# Reshaping an antibody against an ABC transporter domain

The surface this antibody Fv covers, on an ABC transporter domain-containing protein, combines short stretches of helix, neighbouring strands and an exposed loop. It mixes positive charges with hydrophobic side chains and accessible backbone. All structures and binding outcomes here come from computation, not measurement.

Target: MSNLIEVDNVHYSINENNLIRGVSFGLKENEICHIQGVNGSGKTSLLKIILGIVEPTKGEVHRKDNLKIQFNGHKLPFKGFLTLLQNLKLVLSEDELIDAQKVLEELDLHEKLNLRFSNLSFGQQKKSFFASKLVIKNTQVFVLDEPFVGLDDSTTKFFQEKLQERANDGAAIIITSHIPISMPAKTINI

Starting design: VH: DVQLVESGGGLVQPGGSRKLSCAASGFTFHAYDMHWVRQAPEKGLEWVAYIDDFGIIIYYADTVKGRFTISRDNPKNTLFLQMTSLRSEDTAMYYCARAQYGDFYGQWYMDVWGAGTTVTVSS VL: DIQLTQSPASLAVSLGQRVTISCRASESLTYEGYNFLQWYQQKPGQPPKLLIYAASNLHSGVPARFSGSGSGTDFSLNIHPVEEDDIAMYFCQQSFDGLSTFGGGTKLEIK

This is the structural model for those sequences.
């Protein structure tokens, strides 16, 4: 049994501020890992270290070669001047587009498909972008940075159920959050 | 002090390749999105490429898609622009710029610029 | 892509006068009351320098004689009173959705 990602005694300091103090964990297929901490505690920096973008001050991270990772951060890289449907067509296969439209129907966003993305509320933008990531079938690891911020309770529950389905189907999931999540998950407090 | 210093410019033949570097200092480089902007002689500014702080979200201007690659090495505080299949139209001063965000999601602006490095494509 | 049209392309004014530079976008740059348009100054031989972000917010260290206004598709940069140090090119820039374009520029000279 092998980890997709292994975090070994990772420390990280900025300007003598020790944001991350000896974090260790492994991530396997079917696992959900919740990195919990207050805003400013280093959650995003830890994700950057896990993804190999930033070097830790101490420790190391090992990743399996050629992992298929879907990242959902604070930025929503859909194009505001394109419709929601046009954005989805740019990033999804035909089968994935069908699945995304089903998810959007469940979110009461089907009638928004022909609106420009910039004309959606921020909550609608976030829901639709998150839906587009959830349906990408070849994903081995989801890396989600505060994915539930700005969503109401029912929408949060909906996405957590969908993430659990993806985990049950073999995906591994890393979620940062400053609030508790309701999915069964391994919690790393920082 | 916050500083961006470009290098790697020079004379290159059409069809050639060149890799530009932008060295950052005085700020936490990996916390910022970065841009390349160019300016042909006696011409206006043309946005070229964007890379986010994670190095995952990347955009290119249509004029350079498929020929230019933006990348970053966060441990070394360095931004890169790999240019291939260079054309005479690519002759320009190339600037790197740091993005700053406004109060609303998606508002951004380039608050720090380097002094630029010149690429001349001539036979 | 969103096109930005600046006018005039160039102008010459006397010291102390008011200058208004226009930037017109092919599509609205306003979302929920927020504007996605910037103004930059470029003096001869220098890199661009940010003046105004989000249409009307003065960047730190920029003199109060610069101001920005507008919304939707029509934006303006105002300089009053014009000083000799203001001889430069001025560019508007849209920053919608991570894609960006600049206006063609406006050259300001002093008579």
């Amino acid at each position: 049994m092998s980890n997709l990602i292994e975090v070994d005694n990772v420390h990280y300091s900025i300007n003598e501020n020790n944001l991350i103090r000896g974090v260790s964990f492994g991530l396997k297929e079917n696992e959900i890992c919740h990195i919990q901490g207050v805003n400013g505690s280093g959650k995003t920096s830890l994700l950057k270290i896990i993804l190999g973008i930033v070097e830790p001050t101490k420790g190391e991270v090992h990743r399996k070669d050629n992992l298929k990772i879907q990242f959902n951060g604070h930025k929503l890289p859909f194009k505001g001047f394109l419709t929601l449907l046009q954005n989805l067509k740019l990033v999804l296969s035909e089968d994935e587009l069908i699945d995304a439209q089903k998810v959007l129907e469940e979110l009461d966003l089907h009638e928004k498909l022909n609106l420009r993305f910039s004309n959606l509320s921020f909550g609608q933008q976030k829901k639709s972008f998150f839906a587009s990531k959830l349906v990408i079938k070849n994903t081995q690891v989801f890396v989600l940075d505060e994915p539930f911020v700005g969503l109401d309770d029912s929408t949060t529950k909906f996405f957590q159920e969908k993430l659990q389905e993806r985990a049950n189907d073999g995906a591994a999931i890393i979620i940062t959050s400053h609030i508790p999540i309701s999915m069964p998950a391994k919690t790393i407090n920082i | 002090d916050v500083q961006l210093v470009e290098s790697g410019g020079g004379l290159v033949q059409p069809g050639g390749s060149r890799k530009l570097s932008c060295a950052a200092s005085g700020f936490t480089f990996h916390a910022y999105d970065m841009h390349w902007v160019r300016q042909a002689p006696e011409k206006g500014l043309e946005w070229v490429a964007y890379i986010d702080d994670f190095g995952i979200i990347i955009y290119y201007a249509d004029t350079v898609k498929g020929r230019f690659t933006i990348s970053r090495d966060n441990p070394k505080n360095t931004l890169f622009l790999q240019m291939t299949s260079l054309r005479s139209e690519d002759t320009a001063m190339y600037y790197c710029a740091r993005a700053q965000y406004g109060d609303f999601y998606g508002q951004w602006y380039m608050d720090v610029w380097g002094a630029g490095t010149t690429v001349t494509v001539s036979s | 892509d969103i096109q930005l049209t600046q006018s005039p392309a160039s102008l010459a004014v006397s010291l102390g006068q008011r200058v208004t530079i226009s930037c017109r976008a092919s599509e609205s740059l306003t979302y929920e009351g927020y504007n996605f348009l910037q103004w930059y100054q470029q003096k001869p031989g220098q890199p661009p320098k940010l003046l105004i972000y989000a249409a009307s917010n003065l960047h730190s260290g920029v003199p109060a004689r610069f101001s920005g206004s507008g919304s939707g598709t029509d934006f303006s940069l105002n300089i009053h009173p014009v000083e000799e140090d203001d001889i430069a090119m001025y560019f508007c820039q849209q920053s919608f959705d991570g894609l960006s374009t600049f206006g063609g520029g406006t050259k300001l000279e002093i008579k």

Numbering runs sequentially along each chain. Antibody residues are marked VH or VL, and unmarked residues belong to the target. Each design is compared with the parent sequence, the best so far.

## VH Y50D

VH Y50, in CDR-H2, only grazes K75. Would a negative charge suit a spot beside this lysine?

Predicted affinity falls, and the parent sequence stays. No reliable pose emerges. The tyrosine's slight contact hardly explains the loss, though the ring may support the antibody's own loops.

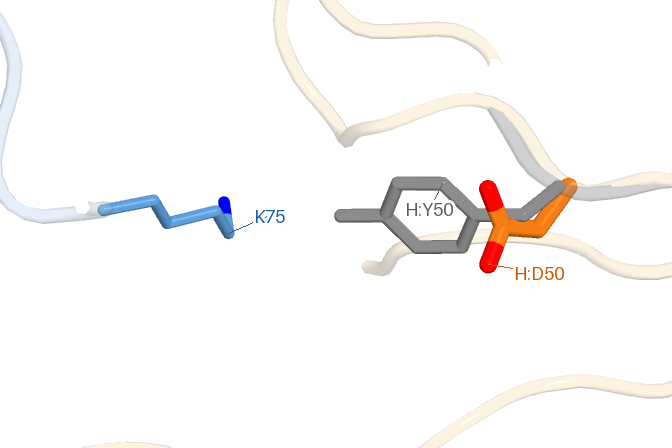
VH Y50D near K75, overlaid on the parent pose, with old side chains gray, new ones orange and target residues blue. The close-ups each come from a single predicted structure, whose polar contacts are dashed; the description keeps to bonds found in a majority of the models.

## VH Y50P + VL Y31E

The same VH tyrosine becomes proline. VL Y31, in CDR-L1, lies against S118, N119 and L120 and hydrogen-bonds to Q125 and the L120 backbone. What happens when both rings go?

Computed binding goes down, so neither substitution is kept. The complex is too uncertain to read. Proline may distort the backbone, or glutamate may suit this patch poorly.

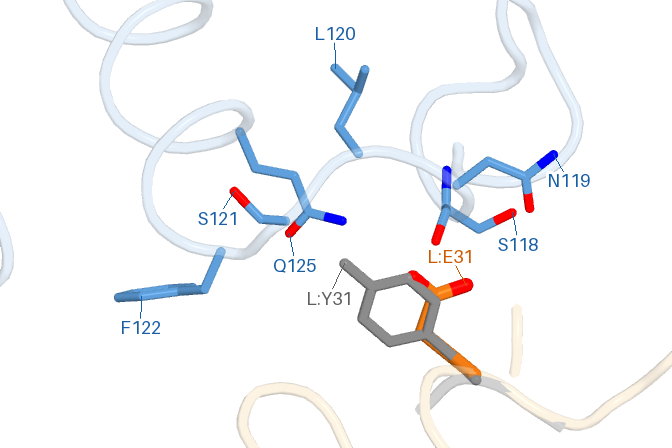
VL Y31E overlaid on the parent pose, beside S118, L120 and Q125.

## VH F54D + Y59V + Y105F, with VL E27Y

VH F54 nestles among T44, K48, L51, I53 and F71. VH Y59 hydrogen-bonds to the P77 backbone. VH Y105 meets K75, L76 and F122, bonding to the L76 backbone, and VL E27 forms a salt bridge with R116. Can the interface absorb all this?

The set is predicted to be harmful and is dropped. No dependable structure assigns the blame, but burying aspartate in a largely hydrophobic pocket is a plausible cost.

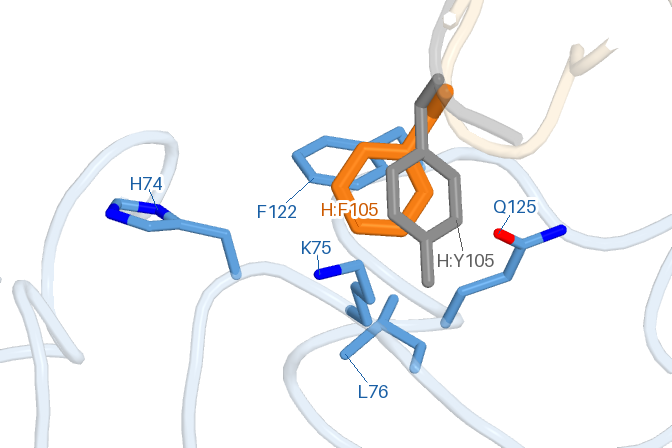
VH Y105F overlaid on the parent pose, near K75, L76 and F122.

## VH F54H + VL D97Y

Histidine offers a smaller, more polar ring for the pocket around VH F54. VL D97, in CDR-L3, touches K79 and G80 and hydrogen-bonds to the backbone of G80 and F81. How does this pair fare?

Predicted affinity falls, leaving the parent sequence in place. The pose is unresolved. Histidine may pack less well, or tyrosine may crowd the target's loop.

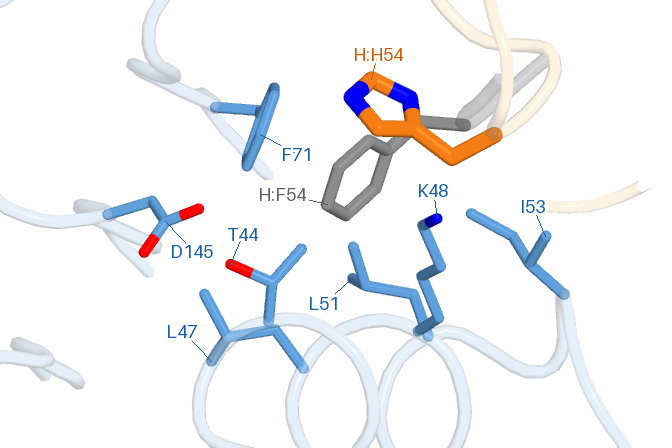
VH F54H overlaid on the parent pose, among T44, K48, L51, I53 and F71.

## VH Y59F + Y105M, with VL Y31K + F96E

The three tyrosines hydrogen-bond to the backbone at P77, L76 and L120, respectively, while VL F96 rests on S118. What follows from replacing these four aromatic residues?

Computed binding goes up sharply, and this becomes the parent sequence. VH F59 packs against P77, VH M105 meets F122, and VL E96 scarcely reaches S118. VL K31 hydrogen-bonds to the backbone of S118 and L120, where lysine's amine could suit exposed carbonyls. Elsewhere, VH D33 adds packing on K75 and VL D97 loses its bond to G80. No single substitution can take the credit.

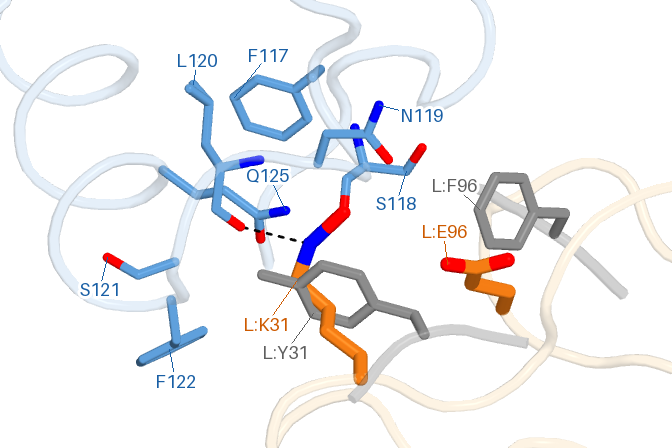
VL Y31K + F96E beside S118, N119 and L120.

## VH F59L

VH F59, in CDR-H2, now sits on P77. Is another hydrophobic side chain enough?

Predicted affinity falls steeply, and phenylalanine stays. Leucine yields no trustworthy pose. Proline packs well against aromatic faces, so the flat ring probably matters.

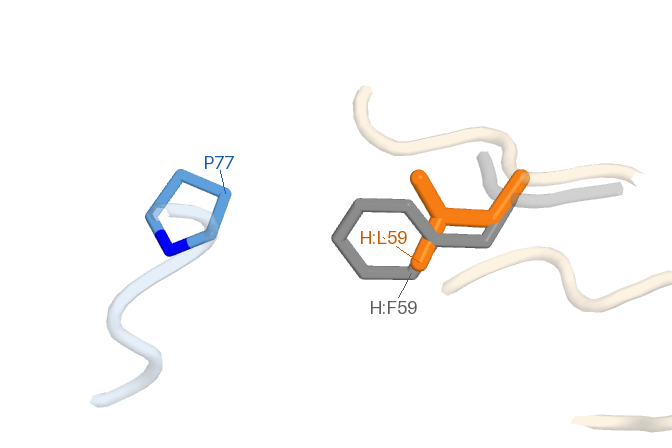
VH F59L overlaid on the parent pose, next to P77.

## VH T28N

VH T28, in CDR-H1, brushes I14. Does an amide make a difference?

The substitution is predicted to be harmless, with no clear gain, and is not carried forward. Asparagine only skims Y12 and I14, suggesting that this position contributes little.

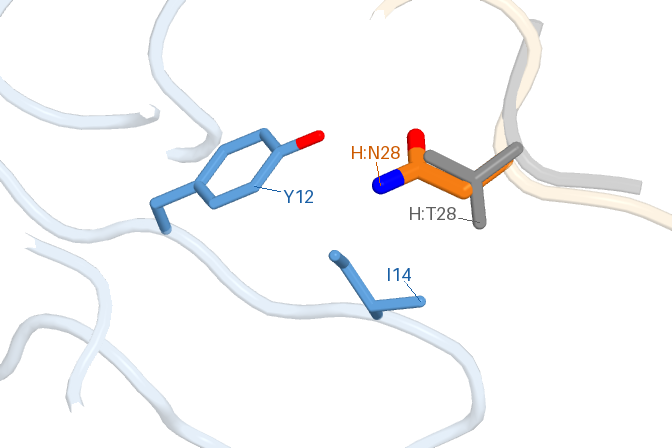
VH T28N near Y12 and I14.

## VH D52S + I56V + Y101F, with VL E27R

VH D52 makes only glancing contact with K75, VH I56 packs against F71, and VH Y101 leans on K75. VL E27 pairs with R116. What do three trimmed side chains and a charge reversal do?

Computed binding goes down a long way, and the design is set aside. Its placement is uncertain. Arginine facing R116 could be repulsive, although the other substitutions may also contribute.

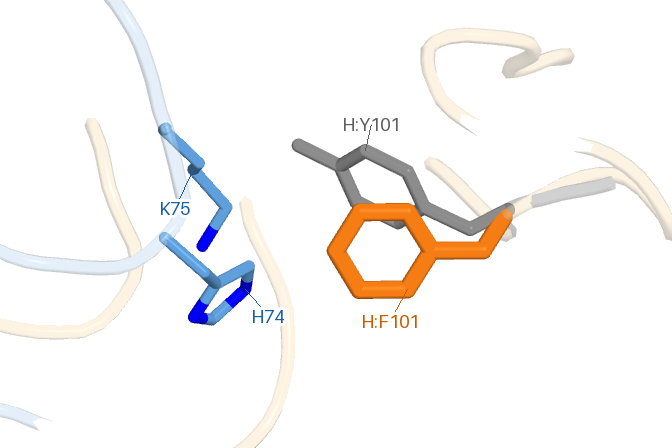
VH Y101F overlaid on the parent pose, near H74 and K75.

## VH D33N

VH D33, in CDR-H1, packs against K75 and forms a salt bridge with it. Can a neutral residue of similar shape stand in?

This is predicted to be very harmful, so aspartate remains. No convincing complex forms in the model. The lost charge may matter in this parent sequence, or the amide itself may fit badly.

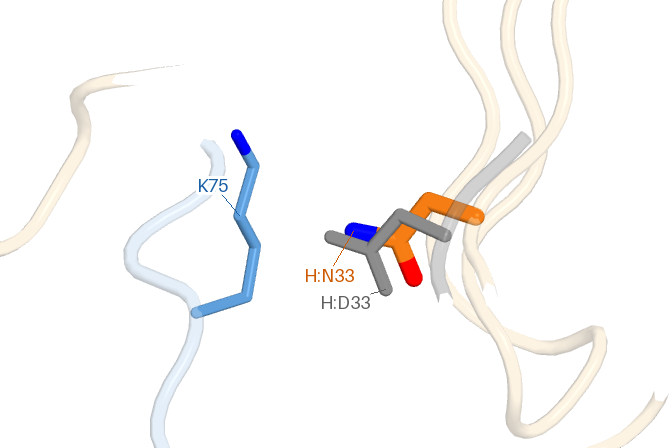
VH D33N beside K75.

## VH F59Y, with VL K31Y + E32D + E96F

VH F59 contacts P77, VL K31 bonds to the S118 and L120 backbone, and VL E96 barely reaches S118. All three revert to their starting residues. VL E32, which touches S121 and bonds to the F122 backbone, is shortened. Where does this mixture land?

Predicted affinity falls heavily, and the parent sequence holds. Without a credible pose, lost backbone bonds from CDR-L1 are only one possible cause.

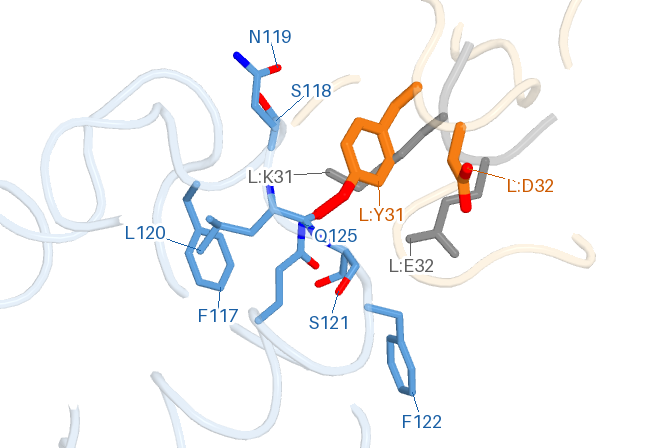
VL K31Y + E32D along the stretch from F117 to F122, with Q125.

## VH F54L

VH F54 still occupies the pocket lined by T44, K48, L51, I53 and F71. Will leucine serve there?

Computed binding goes down markedly, and the substitution is discarded. The pose is again in doubt. Together with the designs carrying aspartate and histidine, this suggests that the pocket needs a large, nonpolar ring.

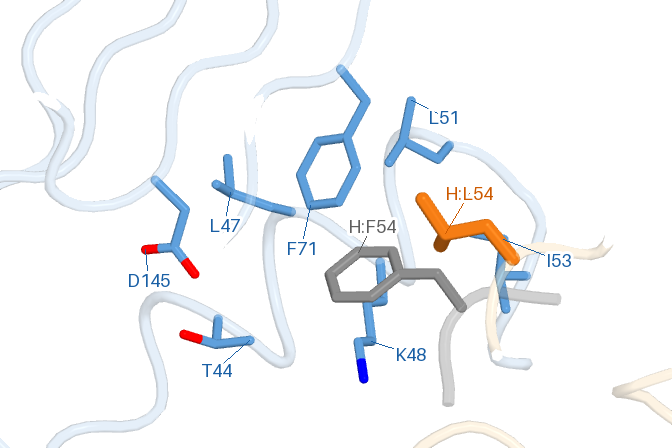
VH F54L among T44, K48, L51, I53 and F71.

## VL E96F

VL E96, in CDR-L3, makes little contact with S118. What does restoring phenylalanine do on its own?

It is predicted to be helpful and joins the parent sequence. The ring packs against S118 again, probably covering surface that glutamate leaves open. The earlier four-substitution gain therefore seems to have come despite VL F96E.

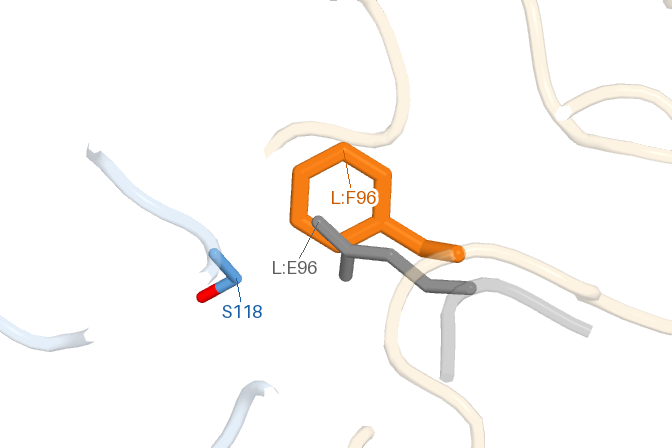
VL E96F next to S118.

## VL K31E

VL K31 hydrogen-bonds to the backbone of S118 and L120 and lies against S121 and F122. Does the sign of its charge matter?

Predicted affinity falls sharply, so lysine is retained. The model cannot settle on a pose. Tyrosine and lysine can both donate hydrogen bonds to backbone carbonyls, whereas charged glutamate cannot, which may explain why both designs carrying it suffer.

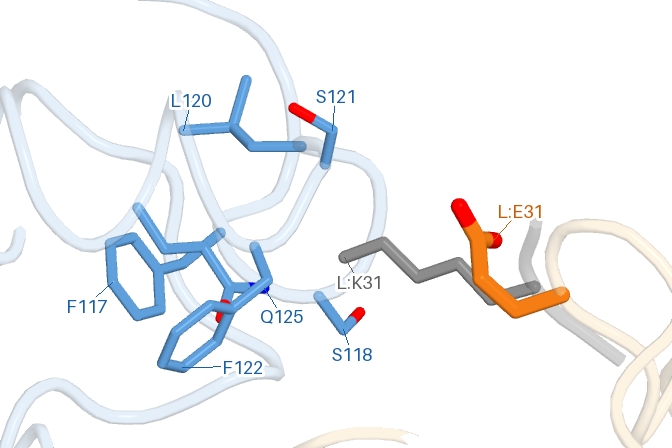
VL K31E near S118, L120, S121 and F122.

## VH D33S + M105Y

VH D33 retains its salt bridge to K75, while VH M105, in CDR-H3, now touches H74. What comes of a small serine and a restored tyrosine?

Computed binding goes up, and both enter the parent sequence. VH S33 barely meets K75. VH Y105 sits differently than at the start, packing on L76, G80 and F117 and hydrogen-bonding to the backbone of F78 and G80. VH I57 gains L76, VH F59 gains K79, and VL D97 bonds backbone to backbone with F81, while VL K31 loses S121.

A closer grip on the loop may account for the gain, though neither substitution is tested alone. The VH D33 salt bridge is evidently dispensable here, so charge alone may not explain the asparagine result.

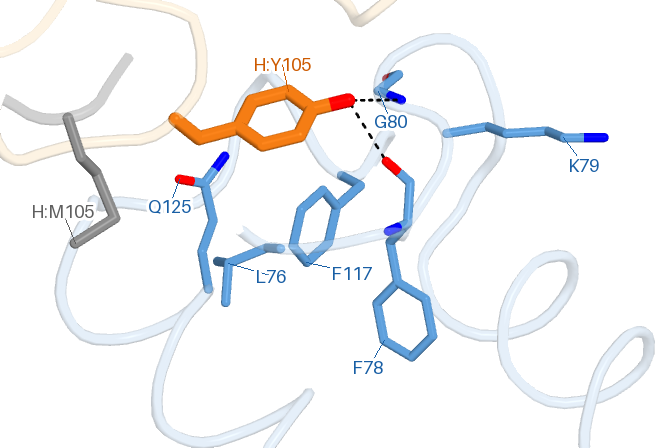
VH M105Y near L76, F78, G80 and F117, with the earlier antibody overlaid on the new pose.

## VH D53Q + I57V

VH D53 forms salt bridges with K48 and K75, and VH I57 lies along K75, L76 and P77. Are these modest changes in CDR-H2 tolerated?

The pair is predicted to be strongly harmful and is rejected. No firm pose results. Leaving the lysines without their shared acidic partner is a likely cost, but valine's shorter reach could also matter.

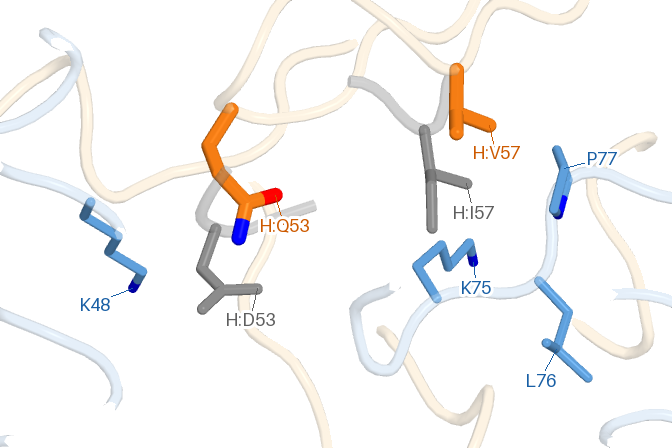
VH D53Q + I57V near K48, K75, L76 and P77.

## What this target wants

The best design carries VH D33S + Y59F and VL Y31K. Its predicted binding is far stronger than at the start, and its interface is modelled with confidence.

Final design: VH: DVQLVESGGGLVQPGGSRKLSCAASGFTFHAYSMHWVRQAPEKGLEWVAYIDDFGIIIFYADTVKGRFTISRDNPKNTLFLQMTSLRSEDTAMYYCARAQYGDFYGQWYMDVWGAGTTVTVSS VL: DIQLTQSPASLAVSLGQRVTISCRASESLTKEGYNFLQWYQQKPGQPPKLLIYAASNLHSGVPARFSGSGSGTDFSLNIHPVEEDDIAMYFCQQSFDGLSTFGGGTKLEIK

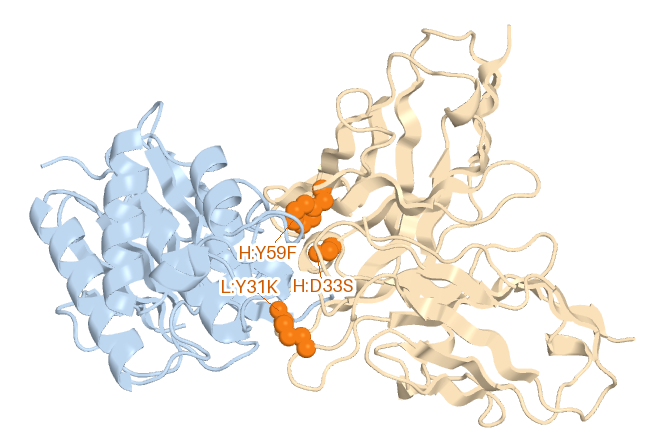
The final complex, with the target pale blue, the antibody pale orange and side chains that differ from the start as orange spheres.

The predictions favor aromatic rings at VH F54 in the L51/I53/F71 pocket, VH F59 on P77 and VL F96 on S118. They also favor a hydrogen-bond donor, VL K31, facing the S118 and L120 backbone. VH Y105, supported only in combination with VH S33, supplies both packing and backbone bonds along the L76–G80 loop.

With less direct evidence, they favor keeping acidic VH D53 between K48 and K75, and VL E27 opposite R116. VH H30 also bonds to Y12 and K48, but is untested.

The substitutions to avoid, on these predictions, are leucine at VH 54 or 59, glutamate at VL 31 or 96, asparagine at VH 33 and aspartate at VH 50. A nearby target lysine is not, by itself, a reason to add an acid.